The target is the group 1 truncated hemoglobin from Xanthomonas.

Target sequence: MNRWLRGCLMCMLCLLGACATTRTQPTLYDELGGQAGIEALVETMLSRIADDQRIVDKFARVNIVMLNARLVQKFCHVADGPCPDTAKSMQQAHQHLAIREGDFNALVEDLNWAMDQQKIPRRTQNRLLARLAAMHGEIVNH

Starting minibinder sequence: QDREKYKEQAEGVVEEFKEEFGVDDVELKYDEEKGSFYFVVNKDGYEYYFSLDPLAQIMSLAQ

Here is the predicted structure of the unmutated complex.
């Protein structure tokens, strides 16, 4: 009996400690500003890309409305938001994925610029980038 | 030129990755041919490579 009571009390104290910090650990979704924040981030990034002559040609055959919607869902899911995992059917047309040296920097700059415009803190920006990197690594790791 | 600017960000991303996924053995590297950073996670005798370039992920969603 005493072993169970002591275990329960210690577990309760640990839980109370976490609760005492009182929701001080928002999800990345919350830190990005929820659905509205993610929608604004994606729109801002795609608008910046549309004006970026270094990379806009990479998007010439892209359905921007569809890309906007898919990016919002992906960022929401990656950030632990209330979005379903829509990793269904990854049909990829590889013919338009020719990536040149330097294109990476332009896209990273446009994403960074959009996150700055949304006043997303640097640590939150790095959390998003880390989760996006993990997704890419999973694809190439076999 | 911009390598030092991106290096600071890459280090911050690696730190968040280590915290998020509970890994310690992470080495930040620079690909001179691509002009971009990547990192390698060593786990269970395997090396896992992660690009700090989101372009491939974004373009895959564009398809």
């Amino acid at each position: 009996m005493n072993r169970w009571l002591r275990g329960c009390l210690m577990c309760m104290l640990c839980l109370l400690g976490a609760c005492a910090t009182t929701r001080t650990q928002p999800t990345l979704y919350d830190e990005l500003g929820g659905q509205a924040g993610i929608e604004a981030l994606v729109e801002t990034m795609l608008s910046r890309i549309a004006d970026d002559q270094r990379i806009v040609d990479k998007f010439a055959r892209v359905n921007i409305v569809m890309l906007n919607a898919r990016l919002v869902q992906k960022f929401c899911h990656v950030a632990d938001g209330p979005c379903p995992d829509t990793a269904k059917s990854m049909q990829q047309a590889h013919q338009h994925l020719a990536i040149r040296e330097g294109d990476f920097n332009a896209l990273v700059e446009d994403l960074n610029w959009a996150m700055d415009q949304q006043k997303i803190p640097r640590r939150t920006q790095n959390r998003l980038l880390a989760r996006l990197a993990a997704m890419h690594g999973e694809i190439v790791n076999h | 030129q911009d390598r030092e600017k991106y290096k600071e960000q890459a280090e911050g991303v690696v730190e968040e990755f280590k915290e998020e996924f509970g890994v310690d053995d992470v080495e930040l590297k620079y690909d001179e041919e691509k002009g971009s950073f990547y990192f390698v996670v060593n786990k269970d005798g395997y090396e896992y490579y992660f690009s700090l370039d989101p372009l491939a992920q974004i373009m895959s969603l564009a398809q």

Every structure and effect described here comes from computation, and none from a binding measurement.

## Trial 1: A62Q

The starting design is the first template. Its A62, in helix 2, rests against the target's V62 and L67. With A62Q, predicted binding is unchanged. The glutamine gives up both contacts and only grazes target R70, while a salt bridge appears between binder K5 and target E109. The small nonpolar contact seems dispensable, and the template stays.

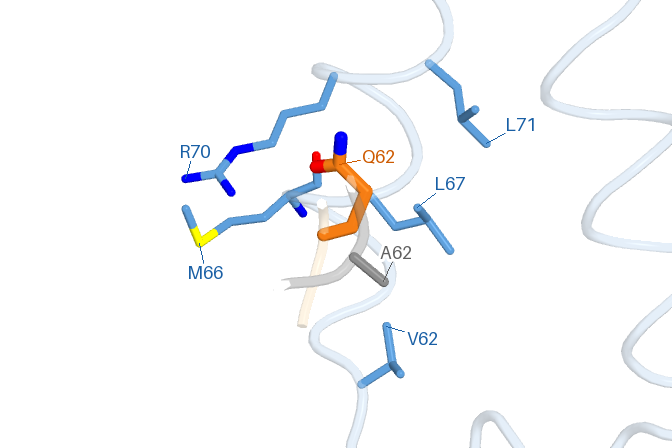
A62Q near target V62, L67 and R70, with the old side chain in gray, the new one in orange and target residues in blue. Each close-up shows one of several predicted models, with close polar atoms joined by dashes; the description keeps to bonds found in a majority of the models.

## Trial 2: E16H+A56G

Binder E16, in helix 1, lies against target R123, N126 and R127 and forms a salt bridge with R123. A56, in helix 2, just brushes target I99 and H136. Predicted affinity is lower for E16H+A56G, and the binder cannot be placed reliably. Histidine removes a negative charge beside two arginines and glycine may loosen the helix, so either could be responsible.

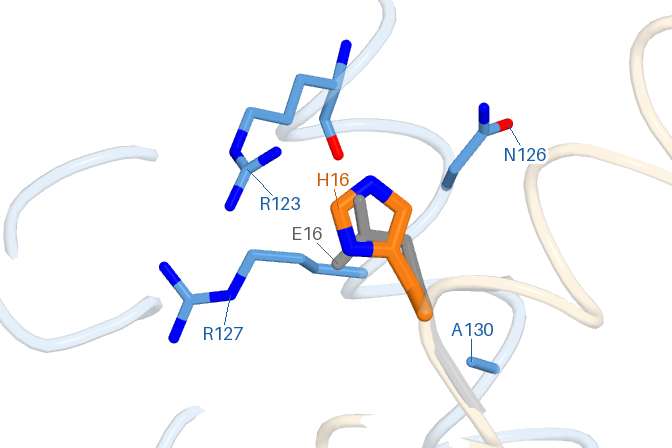
E16H beside target R123, N126 and R127.

## Trial 3: E16T+E20W

This pair replaces two helix 1 glutamates, which form salt bridges with target R123 and R131, respectively. It is predicted to be strongly deleterious, leaving no dependable binding arrangement. Removing two acids that face a basic surface is a plausible cause, although the bulk of tryptophan may also matter.

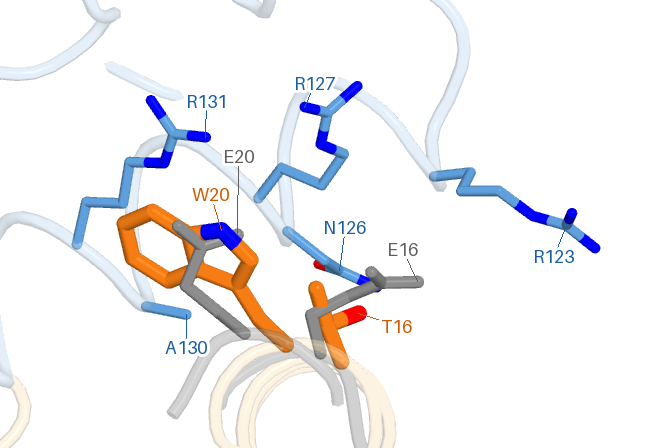
E16T+E20W with target R123, R127 and R131.

## Trial 4: I58L+A62S

In helix 2, I58 nestles among target M45, F59, L71 and L107, while A62 meets V62 and L67. I58L+A62S is predicted to be neutral and is not kept. The leucine touches target L71 and F75, the serine hardly reaches L67, and binder L61 loses its backbone hydrogen bond to target R70. This nonpolar patch apparently accepts more than one aliphatic shape.

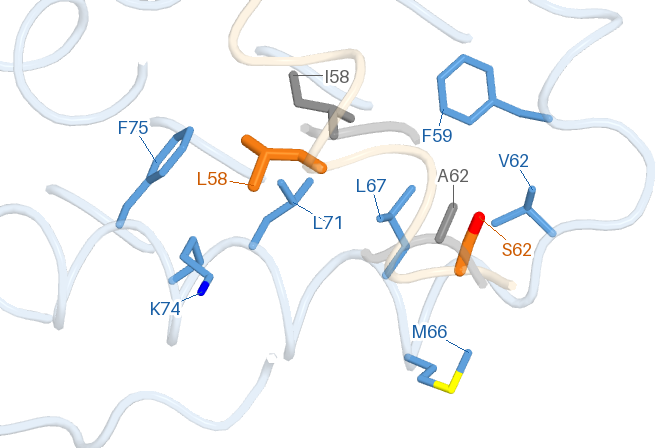
I58L+A62S among target F59, V62, L67, L71 and F75.

## Trial 5: F21H+A56L

F21, in helix 1, covers target A134, and A56 makes only glancing contact with I99 and H136. F21H+A56L leaves predicted binding unchanged, so the template stays. The leucine settles against target H136, but the histidine has little contact with A134. Binder F17 and I58 each lose a contact, and the salt bridge from binder K5 to target E109 appears again. Gains and losses may cancel.

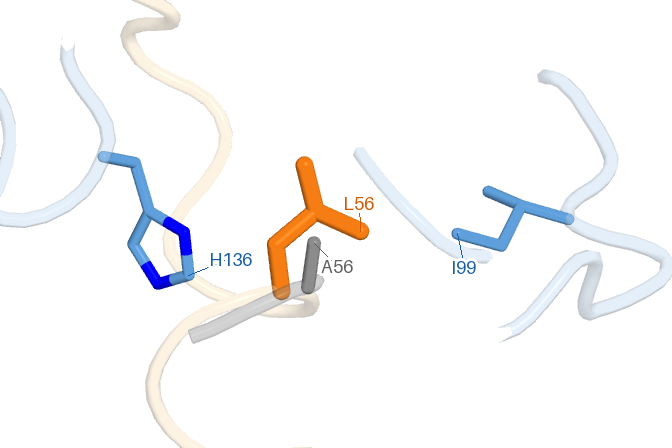
A56L next to target I99 and H136.

## Trial 6: Q57I

Binder Q57, in helix 2, leans on target H136. Predicted affinity is higher with Q57I, which becomes the template. The isoleucine retains H136 and also reaches L132 and M135, and binder Q63 gains a backbone hydrogen bond to target R70. A hydrophobic side chain probably suits these leucine and methionine neighbors better than a polar amide does.

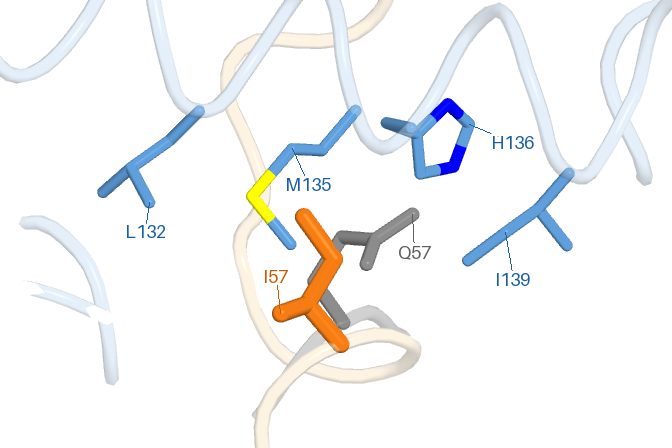
Q57I with target L132, M135 and H136.

## Trial 7: E33V+F39M

Binder E33 sits in a loop with no lasting target contact, whereas F39, on strand 2, lies against target A133. With E33V+F39M, predicted binding is reduced. The valine and methionine merely skim target E101 and A133, respectively, and binder G35 loses its backbone hydrogen bond to target N105. A flexible methionine may cover A133 less well than a flat ring, but its effect is not isolated.

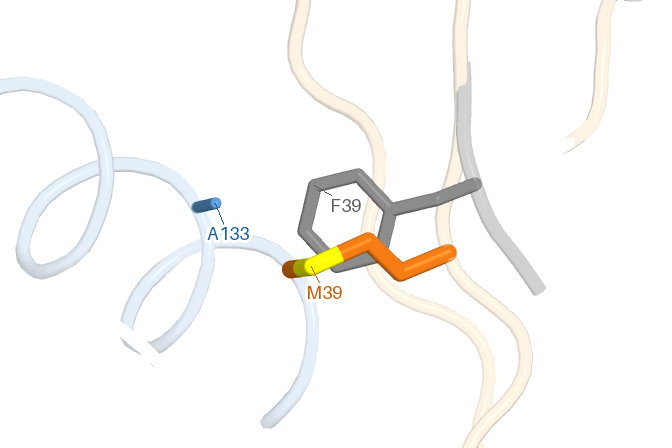
F39M beside target A133.

## Trial 8: D2E+Y6D

Both positions are in helix 1. D2 has no stable partner, while Y6 touches target N105 and E109 and hydrogen-bonds to the latter. D2E+Y6D is predicted to be harmful. The new aspartate makes no persistent contact, and the new glutamate comes close to target E109. Lost tyrosine contacts and repulsion between like charges are both likely contributors.

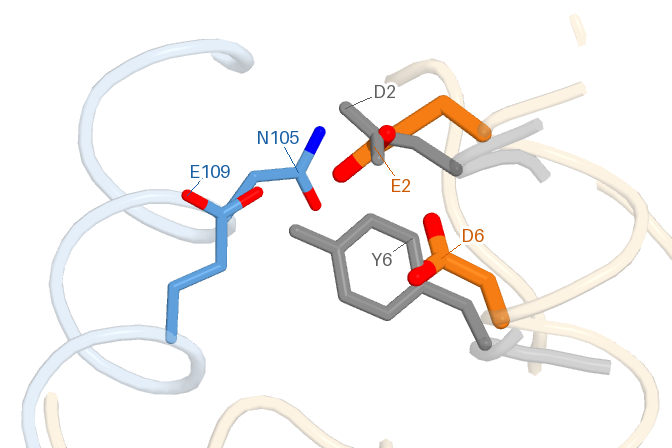
D2E+Y6D near target N105 and E109.

## Trial 9: E20L+Q63R

Binder E20 pairs with target R131, and the terminal Q63 has a backbone hydrogen bond to target R70. Predicted affinity is lower after E20L+Q63R. The leucine still touches R131 but cannot form a salt bridge, while the bond to R70 survives. Both substitutions make the binder more positive near target arginines, which may explain the decline.

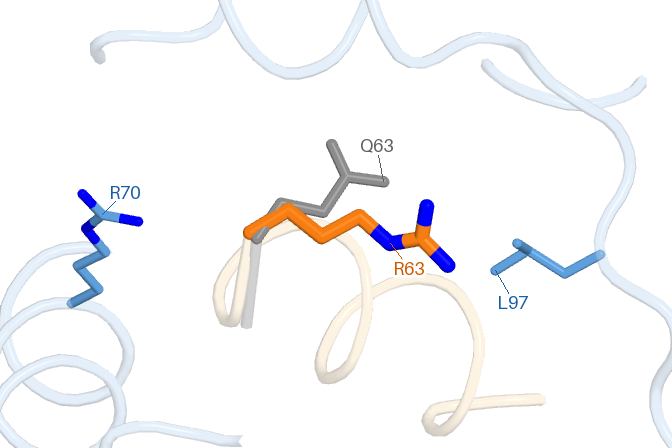
Q63R with target R70 and L97.

## Trial 10: E16Q+F50Y

E16 supplies a salt bridge to target R123, and F50, on strand 3, spreads over target A133, A134 and G137. E16Q+F50Y is predicted to be harmless, though without a gain, and the template stays. Both new residues keep the same neighbors, but the salt bridge is gone. The charge at position 16 therefore seems dispensable when a similar shape remains, perhaps because binder E19 can also pair with R123.

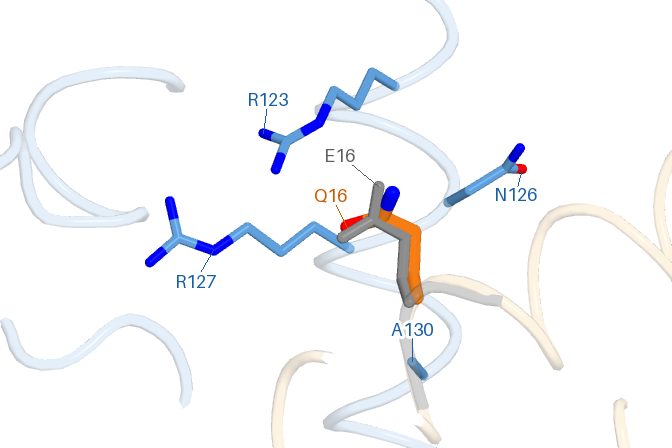
E16Q alongside target R123, N126 and R127.

## Trial 11: F50N+M59Q

Here amides replace F50, the ring over target A133, A134 and G137, and M59, which meets target F59 from helix 2. Predicted binding is reduced. The asparagine scarcely reaches the ring's partners, and the glutamine leaves F59 for faint contacts with target Q95, L97 and I99. Weaker hydrophobic packing at either site, or both, is the likely reason.

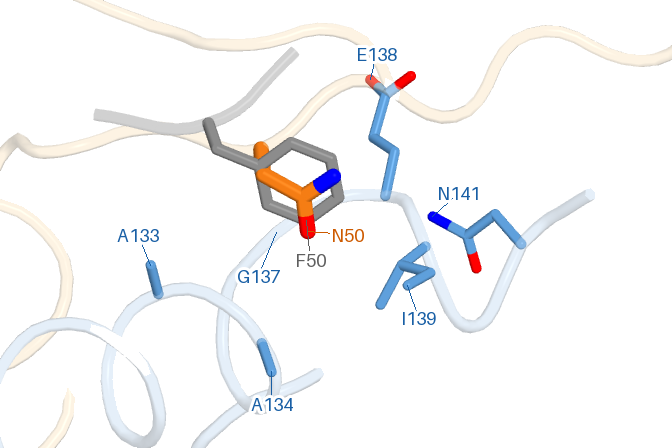
F50N facing target A133, A134 and G137.

## Trial 12: V13F+Y49D

V13, in helix 1, fits against target N126, L129 and A130. Y49, on strand 3, has a backbone hydrogen bond to target N141. Predicted affinity is much lower for V13F+Y49D, and no trustworthy complex emerges. Phenylalanine may be too large for the valine's space, though aspartate, a poor strand former, could contribute.

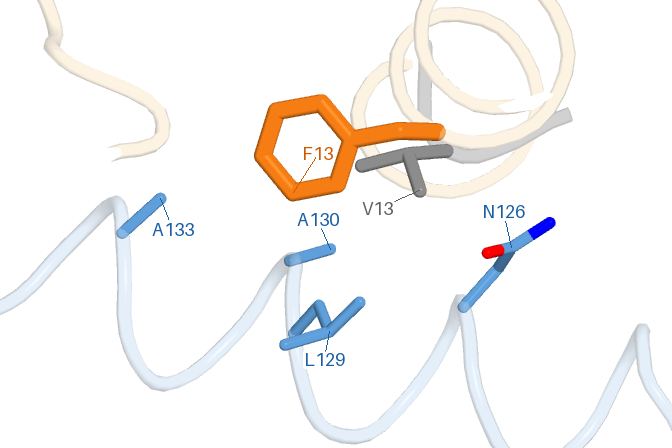
V13F against target N126, L129 and A130.

## Trial 13: D53Y

Binder D53, in the loop before helix 2, touches target F104. D53Y is predicted to be neutral and is not carried forward. The tyrosine adds target V108, and binder P54 and A56 each gain a contact, while L55 loses one. Covering more surface here is apparently not enough for a gain.

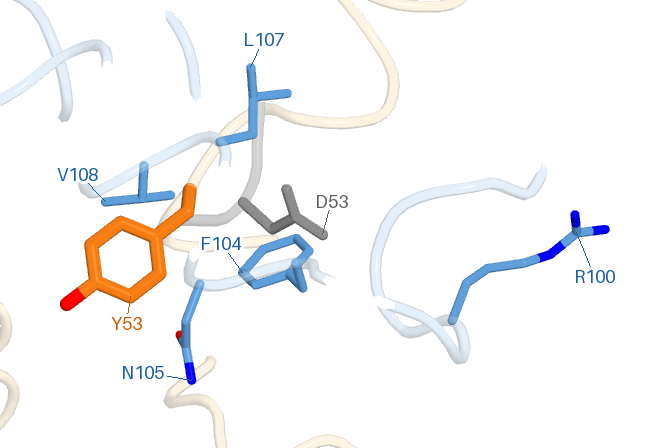
D53Y near target F104 and V108.

## Trial 14: V13F+K34D

The valine facing target N126, L129 and A130 is replaced again, now together with K34, a loop residue resting on target F104. V13F+K34D is predicted to be severely harmful, and the binder's placement becomes uncertain. A second large drop with a different partner points toward crowding at position 13, without clearing K34D.

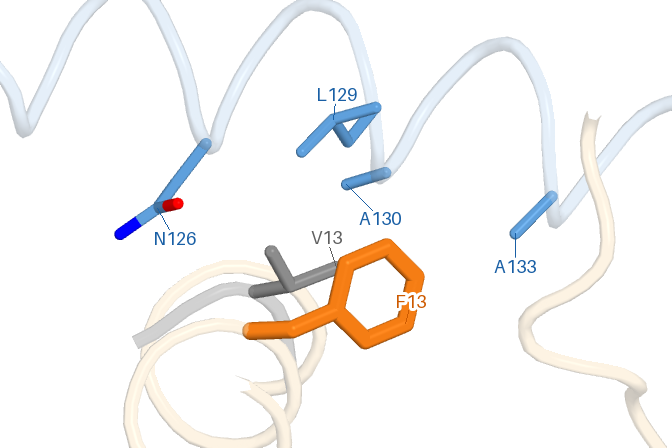
V13F with target N126, L129, A130 and A133.

## Trial 15: V13F+I58W

This trial enlarges both V13, next to target L129 and A130, and I58, which now contacts target M45, F59, L67, L71 and L107. Predicted binding is greatly reduced, again without a reliable model of the complex. Either ring could overfill its site. V13F is common to three large losses and is the leading suspect, although it is never tested alone.

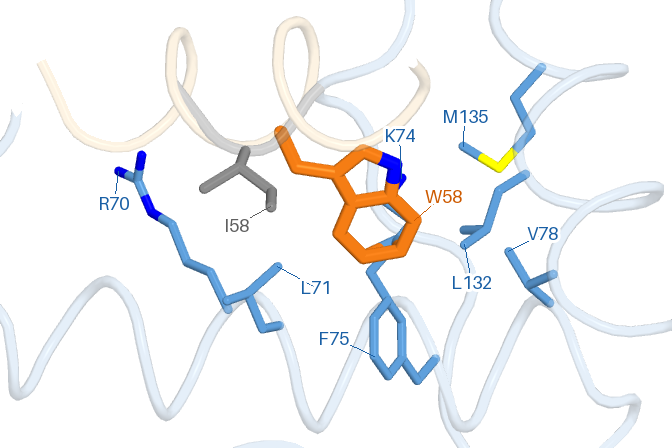
I58W among target L71, K74, F75 and M135.

## Trial 16: D53N+I57L

In the template, D53 touches target F104, and I57 meets L132, M135 and H136. D53N+I57L is predicted to be beneficial and gives the new template. The asparagine hydrogen-bonds to the backbone of F104 and also reaches V108. The leucine gives up M135, keeps L132 and H136, and gains a backbone hydrogen bond to H136. Binder Y46 also picks up target I139.

Unlike aspartate, asparagine can donate a side-chain hydrogen bond, and it carries no charge into this nonpolar spot. That may help, but the credit cannot be divided between the substitutions.

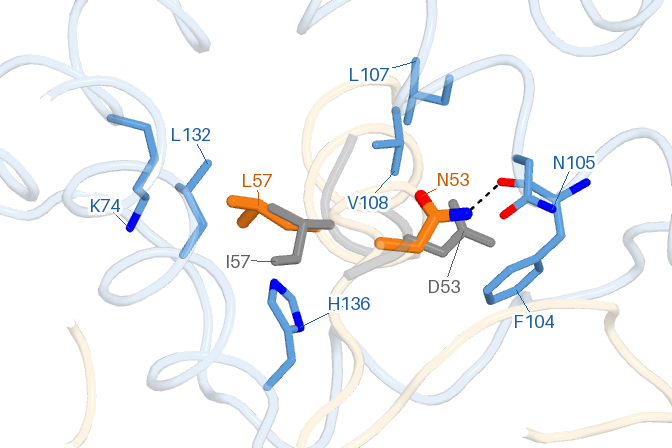
D53N+I57L with target F104, V108, L132 and H136.

## Trial 17: F50W

F50W enlarges the binder ring that covers target A133, A134 and G137. Predicted affinity is far lower. Tryptophan touches the same three residues, and binder E47 even gains target H142, so the contacts do not explain the drop. Since tyrosine was tolerated in trial 10, the wider double ring may simply fit poorly.

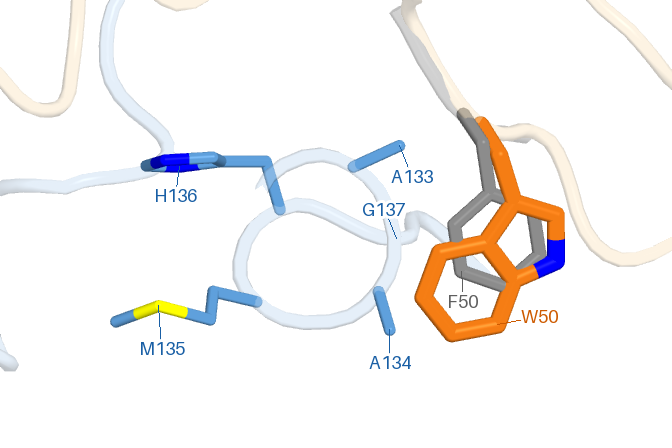
F50W over target A133, A134 and G137.

## Trial 18: Y6R+Y49H

Y6 contacts target N105 and hydrogen-bonds to E109. Y49 now pairs backbone to backbone with target E138 and lies against V140. With Y6R+Y49H, predicted binding is improved, and this design becomes the template.

The arginine keeps only N105, the histidine preserves both of its predecessor's interactions, and binder Y46 loses target N141. These contacts offer no clear explanation. A positive charge near target E109 may be favorable, consistent with the decline when acids were introduced in trial 8, but no salt bridge is seen and neither substitution is isolated.

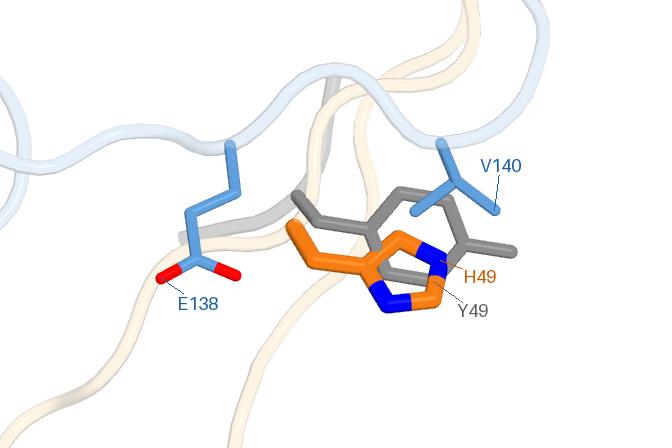
Y49H beside target E138 and V140.

## Trial 19: Q9F

Binder Q9, in helix 1, hydrogen-bonds to target N112 and touches L129. Q9F is predicted to be deleterious. The ring contacts V108, N112 and L129, and binder R6 gains a hydrogen bond to target N105, but the bond to N112 is lost. That polar partner probably needs a polar side chain opposite it.

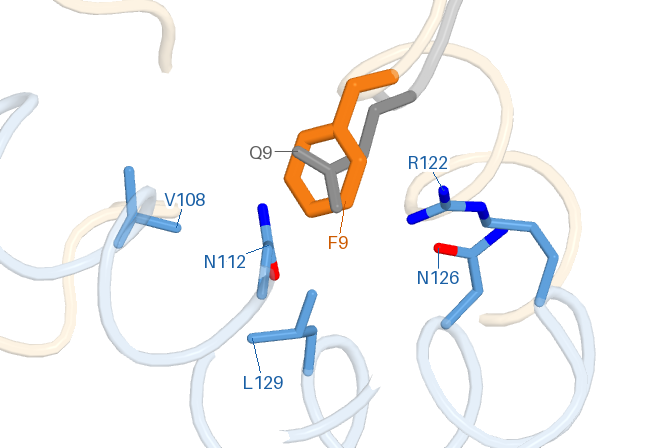
Q9F with target V108, N112 and L129.

## What this target wants from a binder

The best design comes from trial 18. It differs from the start by Y6R+Y49H+D53N+Q57L, and its predicted affinity is much higher, with a confidently modelled interface.

Final sequence: QDREKRKEQAEGVVEEFKEEFGVDDVELKYDEEKGSFYFVVNKDGYEYHFSLNPLALIMSLAQ

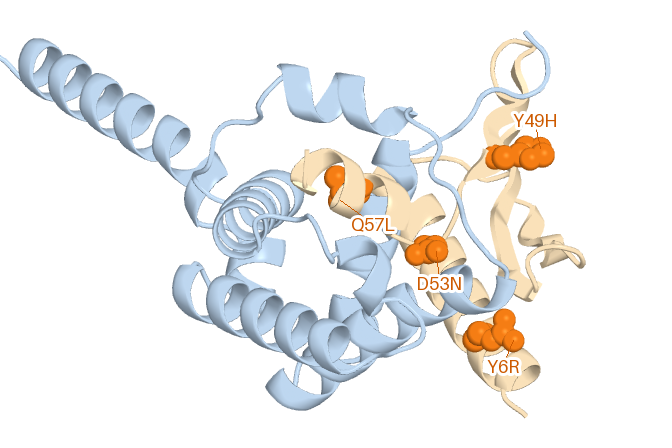
The final complex, with the target in pale blue, the binder in pale orange and the side chains that differ from the start as orange spheres.

Around binder helix 2, the predictions favor aliphatic side chains: isoleucine or leucine at 57 near target H136, and at 58 in the nonpolar patch around target F59 and L71. Binder L55, M59 and L61 extend this surface. In the preceding loop, the best design has asparagine at 53, bonded to the backbone of target F104.

Along helix 1, the predictions favor a polar hydrogen-bonding residue at 9, a compact valine at 13 and, more tentatively, arginine at 6 and glutamate at 20, opposite target R131. Position 16 accepts glutamate or glutamine. In the sheet, they favor phenylalanine at 39 and a single aromatic ring at 50 over target A133, with binder E47 and H49 pairing through their backbones with target V140 and E138.

The clearest things to avoid are tryptophan at 50 and phenylalanine at 9. Paired substitutions also argue against bulky rings at 13 and possibly 58, acids near target E109, and polar replacements for the hydrophobic residues at 50 and 59.